User: A loop phenylalanine stands out among the many charged residues of this site, on a bacterial DUF433 domain-containing protein. Here are the target and a helical minibinder.

Target: MSLTTGLLNRITQTPGQCGGRPCIRGMRIRATDILEMLAENVSVTEILEDFPDLELADIQACLLFAARRTDFPNCSNDKNSINSTSPSASCRSA

Starting binder: NERARILQALREMLEDIIYDLGALIEIIRDLARSGESEEEIRRKTAPQRKLIRWQIGFFIRQLHRAGVNSPEAQRLIRELREIVEILQ

The predicted pose of the binder on its target:
Amino acid sequence: MSLTTGLLNRITQTPGQCGGRPCIRGMRIRATDILEMLAENVSVTEILEDFPDLELADIQACLLFAARRTDFPNCSNDKNSINSTSPSASCRSA
Amino acid sequence: NERARILQALREMLEDIIYDLGALIEIIRDLARSGESEEEIRRKTAPQRKLIRWQIGFFIRQLHRAGVNSPEAQRLIRELREIVEILQ
């Protein structure tokens, strides 16, 4: 099992838990809560101090989870490439 | 459209806060029924209360960033800040 797969196992999503949203190891903390804290420049150290039951690997799992979900092959709104005078590449879809 | 997506995201954030508050109330009721003291209940719920306080703060910042400044929004913000104080 890869390290990546091991980290992603920390993100759980079960009906009736966290409103059915992805959360951390069955805790009442959603992956999006951690990501929003990071986006607001809350440091990893501060998060771990505020939520002592969290581990560094949990934060890494949230980041990896988000990275996997934002890796979509489609960029249908990339119309600027369509207007080029040559067969330039548009945003590649899978 | 982009404005509609922003407003929908704000509504979903508020729904998450309301859901989490309801879940906290049920946790407190369950602990009280089990005979836990008020001090034990406060200690056991502290992480969840801190999370909800952070969620409220984040939601209020997103309202301001989106330019949502109606009298209804201002009233909601005051109510949410009172909840933050209760959750201390």

How do they meet?

Model: The binder's first helix lies against target loops carrying Cys18, Arg21, Arg28 and Arg30. Its second helix covers that phenylalanine, Phe51, and a target helix bearing Asp33, Glu36, Met37 and Glu40. Every structure and outcome here is a prediction, with no binding measurements behind it.

User: The binder's Gln48 rests against target Arg28. What does mutating glutamine 48 to arginine do?

Model: The mutant ranks far worse, and no reliable complex emerges. Two positive side chains side by side probably repel. The starting sequence remains the working design.

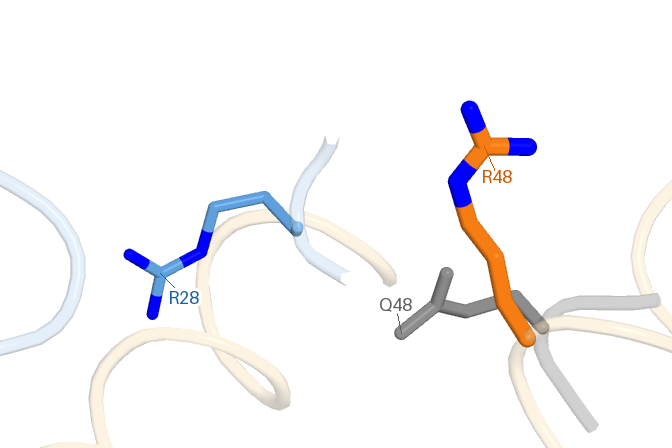
Glutamine 48 to arginine near target Arg28, with the old side chain gray, the new one orange and the target blue. Only one of the repeated predictions is pictured each time, with dashes for its possible hydrogen bonds; only those that persist from model to model count as bonds in the text.

User: Binder Tyr19 lies on target Cys18 and Gly19. What about tyrosine 19 to serine?

Model: The ranking is essentially unchanged, so the tyrosine stays. Serine makes no lasting contact, while binder Ala23 replaces Ile27 against target Arg28. The ring appears to be dispensable here.

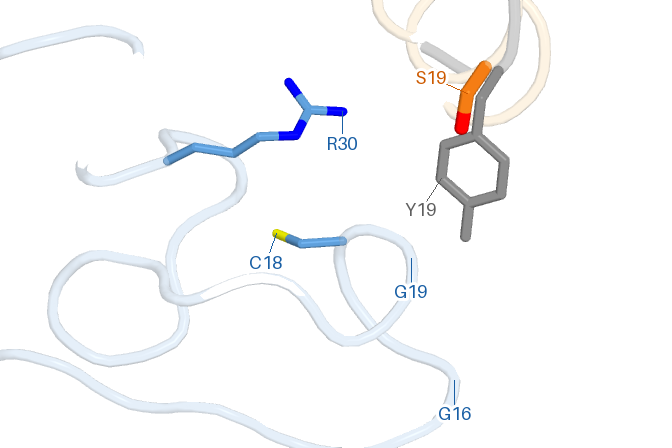
Tyrosine 19 to serine, with target Cys18, Gly19 and Arg30.

User: Binder Leu51 nestles among target Ile29, Asp33 and Phe51. How does leucine 51 to tryptophan fare?

Model: Predicted affinity is much lower, and the binder's placement becomes uncertain. The large indole may not fit this partly hydrophobic spot. Leucine is kept.

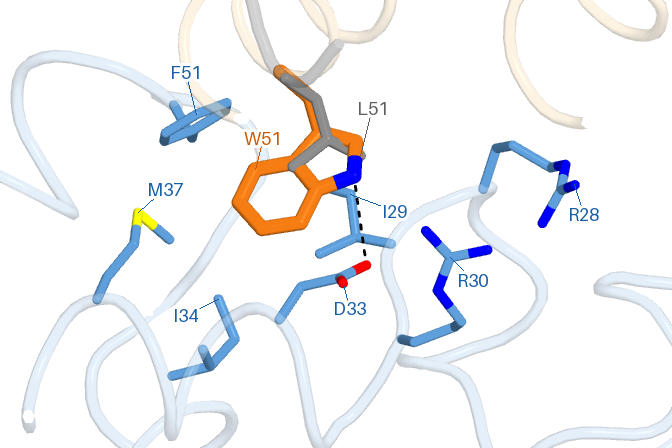
Leucine 51 to tryptophan among target Ile29, Asp33, Met37 and Phe51.

User: Binder Pro47 only grazes target Phe51. And proline 47 to isoleucine?

Model: It ranks worse and is set aside. Isoleucine does settle against Phe51, normally a favorable hydrophobic pairing, so the contacts leave the loss unexplained.

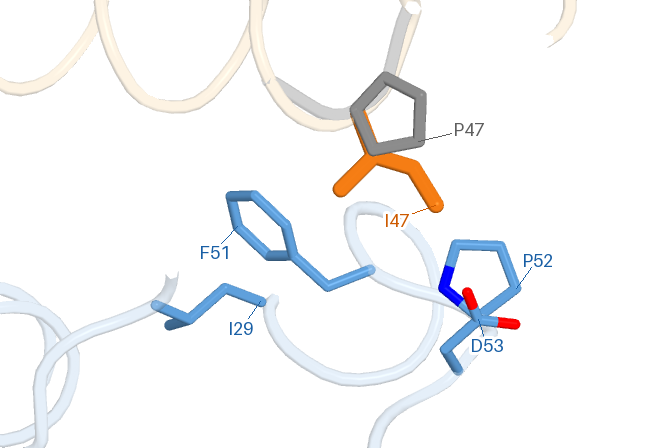
Proline 47 to isoleucine beside target Ile29, Phe51 and Pro52.

User: Take aspartate 16 to glutamine, proline 47 to alanine, phenylalanine 58 to leucine and arginine 65 to glutamine together. On the target, the aspartate pairs with Arg21 and touches Arg30, the proline brushes Phe51, the phenylalanine covers Glu36 and Glu40, and the arginine pairs with Glu40.

Model: This mutant is expected to be a much weaker binder and is dropped. It has no dependable binding mode. Removing two salt bridges and an aromatic ring could account for that, but no single mutation can be blamed.

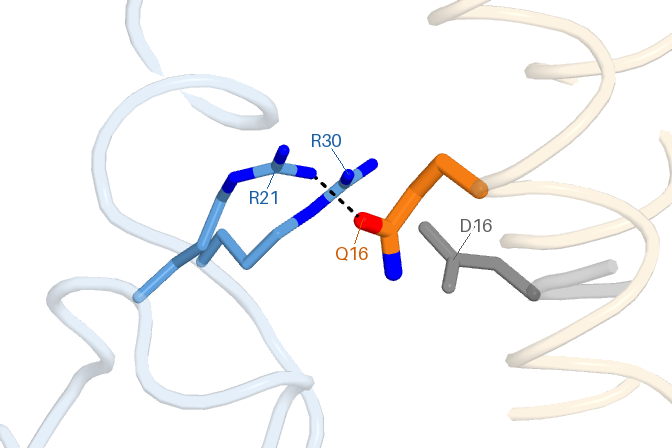
Aspartate 16 to glutamine, with target Arg21 and Arg30.

User: Back at binder Gln48, against target Arg28, what about glutamine 48 to lysine?

Model: It ranks far worse, with no convincing complex, so glutamine stays. Lysine and arginine differ in shape but share a positive charge, which strengthens the case for repulsion from Arg28.

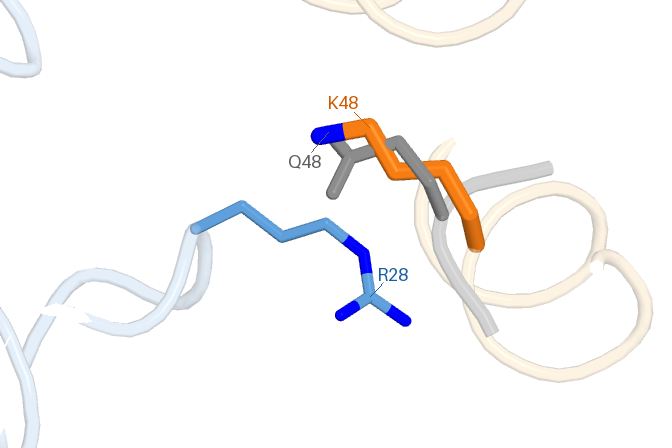
Glutamine 48 to lysine near target Arg28.

User: Binder Trp54 spans target Glu36, Met37 and Glu40, alongside binder Phe58, while Asp16 and Tyr19 hold the target's loops. What if we combine aspartate 16 to tryptophan, tyrosine 19 to leucine, tryptophan 54 to methionine and phenylalanine 58 to histidine?

Model: Predicted affinity falls sharply, and none of these is kept. The binder finds no well-defined position. Shrinking the aromatic cover over the target helix is a plausible cause, though the other mutations may matter as much.

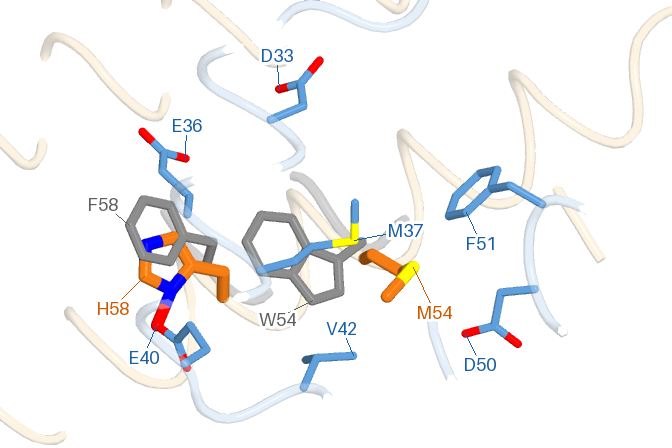
Tryptophan 54 to methionine and phenylalanine 58 to histidine, facing target Glu36, Met37 and Glu40.

User: What does leucine 51 to valine do, where the leucine meets target Ile29, Asp33 and Phe51?

Model: The mutant ranks far below the working design, and its docking is unreliable. Valine may be too short to reach those partners, and its branching near the backbone suits a helix less well.

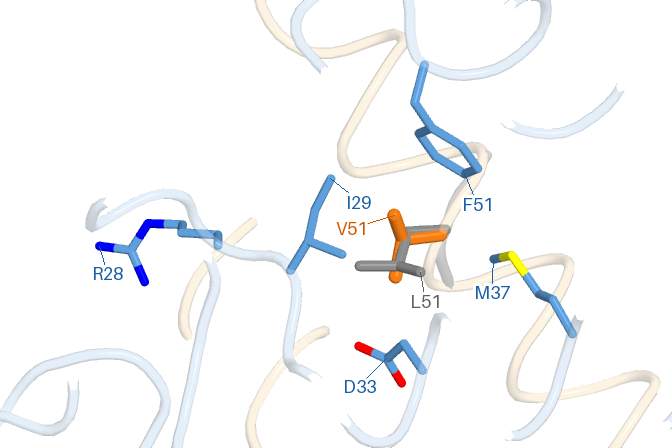
Leucine 51 to valine, overlaid on the working design's pose, with target Ile29, Asp33 and Phe51.

User: And leucine 51 to phenylalanine, among the same three target residues?

Model: A much weaker binder is expected, again without a trustworthy complex. Both larger and smaller hydrophobic side chains lose heavily, suggesting that the spot selects for leucine's shape. Leucine remains.

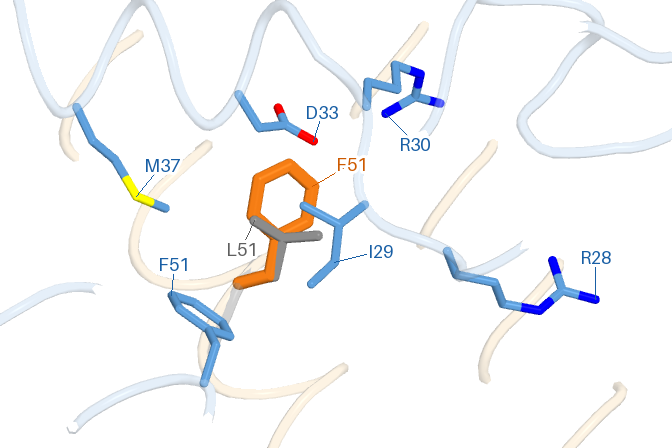
Leucine 51 to phenylalanine, superimposed on the working design's pose, with target Ile29, Asp33 and Phe51.

User: Consider tyrosine 19 to histidine, proline 47 to tyrosine, glutamine 55 to glutamate and arginine 61 to valine. On the target, the original tyrosine touches Cys18 and Gly19, the proline skims Phe51, the glutamine hydrogen-bonds to Asp33, and the arginine pairs with Glu40.

Model: The combination ranks far worse and is discarded, with no clear binding geometry. Glutamate would put a negative charge beside Asp33, and valine cannot pair with Glu40. Either might hurt, but the effects cannot be separated.

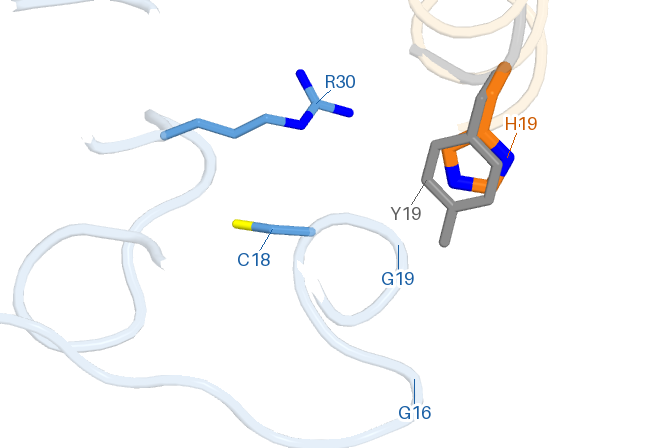
Tyrosine 19 to histidine, placed on the working design's pose, with target Cys18, Gly19 and Arg30.

User: Binder Lys50 forms a salt bridge with target Asp50 and leans on target Phe51. What about lysine 50 to arginine?

Model: Predicted affinity is higher, and this mutant becomes the working design. Arginine lies against Asp50 and hydrogen-bonds to its backbone, in place of the salt bridge. Its broad guanidinium group offers more hydrogen-bond donors, which may suit this edge of the site. Elsewhere, binder Gln48 eases away from target Arg28, and binder Asp20 comes near the similarly charged target Asp33.

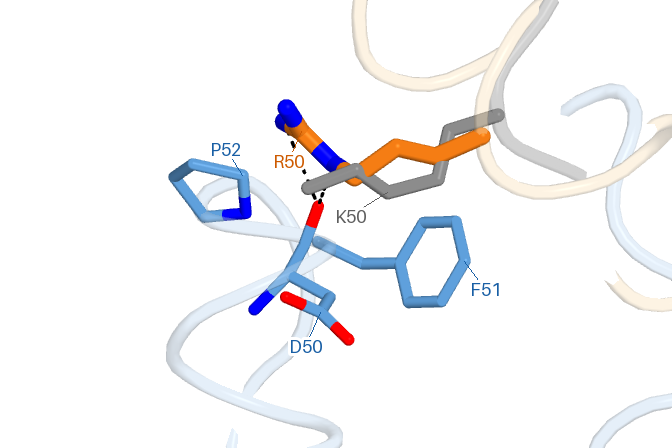
Lysine 50 to arginine, with target Asp50, Phe51 and Pro52.

User: Binder Arg61 makes a salt bridge to target Glu40. How does arginine 61 to isoleucine compare?

Model: It ranks far worse, and no credible complex is predicted. A short hydrocarbon cannot balance the glutamate's charge, which is the likely cost. Arginine stays.

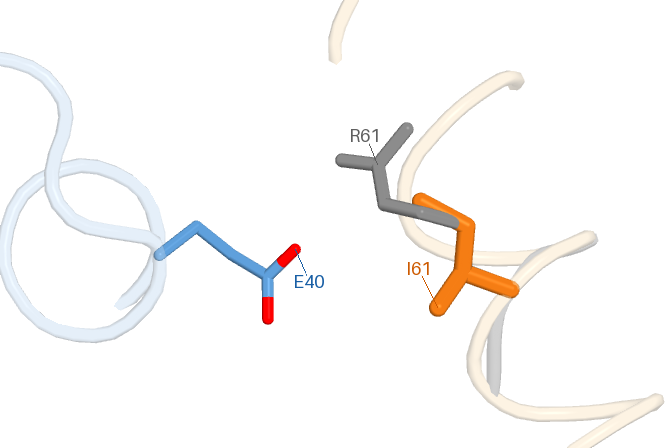
Arginine 61 to isoleucine, overlaid on the working design's pose, near target Glu40.

User: Binder Asp20 pairs with target Arg30 but also sits near target Asp33. What happens with aspartate 20 to arginine?

Model: Predicted affinity is far lower, so aspartate is retained. The arginine gains a salt bridge to Asp33 but now faces the positive Arg30. Binder Asp16 loses its packing on Arg30, and Tyr19 lets go of target Cys18 and Gly19. Although binder Gln48 and Arg50 regain some packing, the first helix's looser grip seems to outweigh the gains.

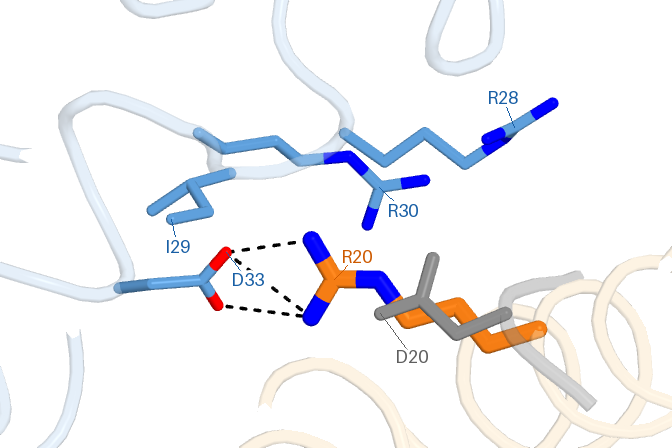
Aspartate 20 to arginine between target Arg30 and Asp33.

User: Binder Gln48 now just brushes target Arg28. And glutamine 48 to glutamate?

Model: This one ranks worse and is not adopted. Glutamate also hardly reaches Arg28 and forms no salt bridge. Opposite charge alone is apparently not enough, though the contacts do not explain the drop.

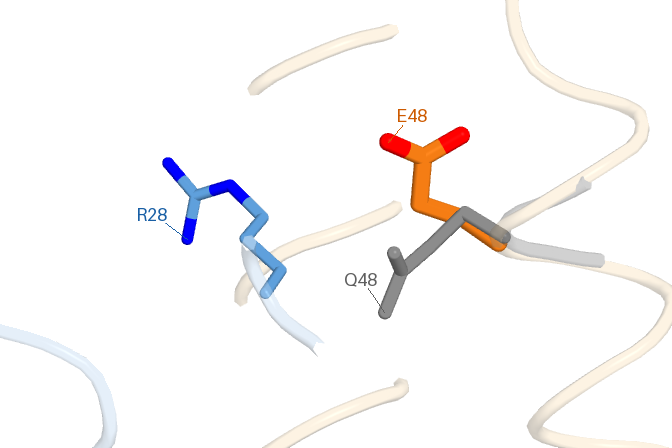
Glutamine 48 to glutamate near target Arg28.

User: In the working design, binder Asp16 has salt bridges to target Arg21 and Arg30. What does aspartate 16 to tyrosine do?

Model: The mutant is expected to be a stronger binder and takes over as the working design. Tyrosine lies against target Cys18, Arg21 and Arg30. Aromatic rings often stack well with arginines, and this broader contact may be worth more than exposed salt bridges. Binder Asp20 also loses both its bridge to Arg30 and its unfavorable approach to Asp33.

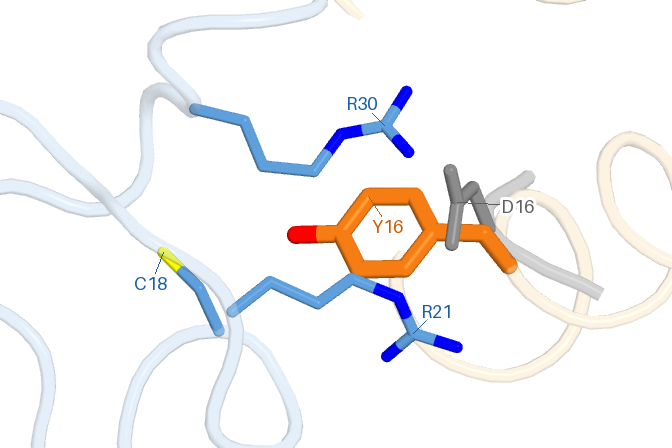
Aspartate 16 to tyrosine, with target Cys18, Arg21 and Arg30.

User: Binder Arg61 still pairs with target Glu40. What about arginine 61 to leucine?

Model: It ranks far worse, with the binder's position unresolved, and is rejected. Leucine suits helices better than isoleucine yet also loses heavily, pointing to the missing charge pair as the cause.

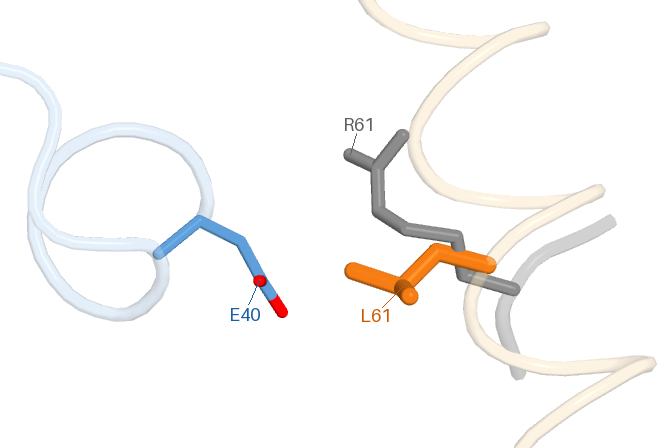
Arginine 61 to leucine, superimposed on the working design's pose, near target Glu40.

User: Take alanine 23 to glutamate, proline 47 to threonine, glutamine 48 to aspartate and leucine 63 to methionine. The alanine and leucine have no lasting target contact, the proline grazes target Phe51, and the glutamine is back against target Arg28.

Model: The mutant ranks better, and all four mutations carry forward. Binder Asp48 forms a salt bridge with Arg28, which Glu23 touches lightly. Binder Thr47 and Arg50 both rest on Phe51, while Met63 stays clear of the target. Aspartate may place its charge better than the longer glutamate, but no one mutation can be credited.

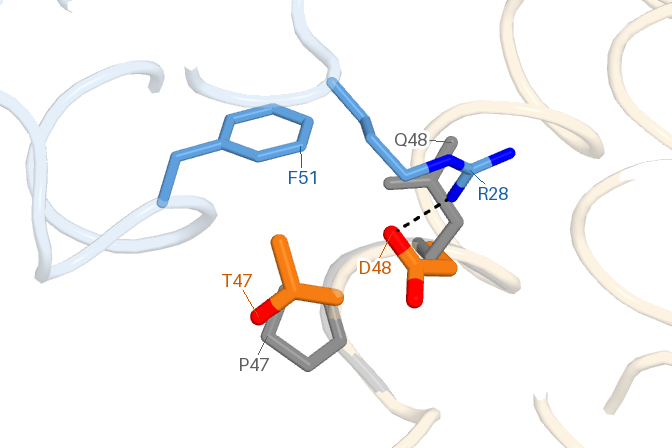
Proline 47 to threonine and glutamine 48 to aspartate, with target Phe51 and Arg28.

User: Which design is best overall?

Model: That mutant, which also inherits Arg50 and Tyr16. It ranks far better than the start, with a confidently predicted interface.

Final binder: NERARILQALREMLEYIIYDLGELIEIIRDLARSGESEEEIRRKTATDRRLIRWQIGFFIRQMHRAGVNSPEAQRLIRELREIVEILQ

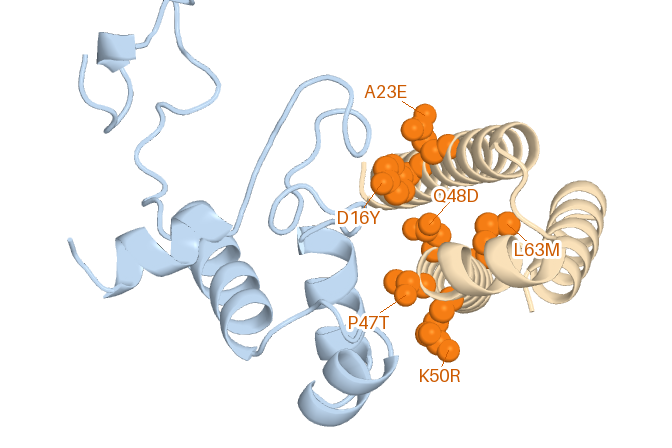
The final complex, with the target pale blue, the binder pale orange and side chains that differ from the start as orange spheres.

User: So what does this target want from a binder?

Model: The predictions favor leucine at binder position 51, fitted among target Ile29, Asp33 and Phe51, and arginine at 61, paired with target Glu40. They also favor tyrosine at 16 against the target's Arg21 and Arg30, and arginine at 50 reaching its Asp50 backbone.

Around target Arg28, the best design uses aspartates at 20 and 48, both forming salt bridges, although Asp48 has support only in combination. Binder Trp54, Gln55, Phe58 and Arg65 hold the target helix with aromatic cover, a hydrogen bond and another salt bridge, but none is varied alone. Tyr19 appears more forgiving.

The predictions argue against positive charge at 20 or 48, glutamate at 48, isoleucine at 47, aromatic or shorter side chains at 51, and hydrophobic replacements at 61.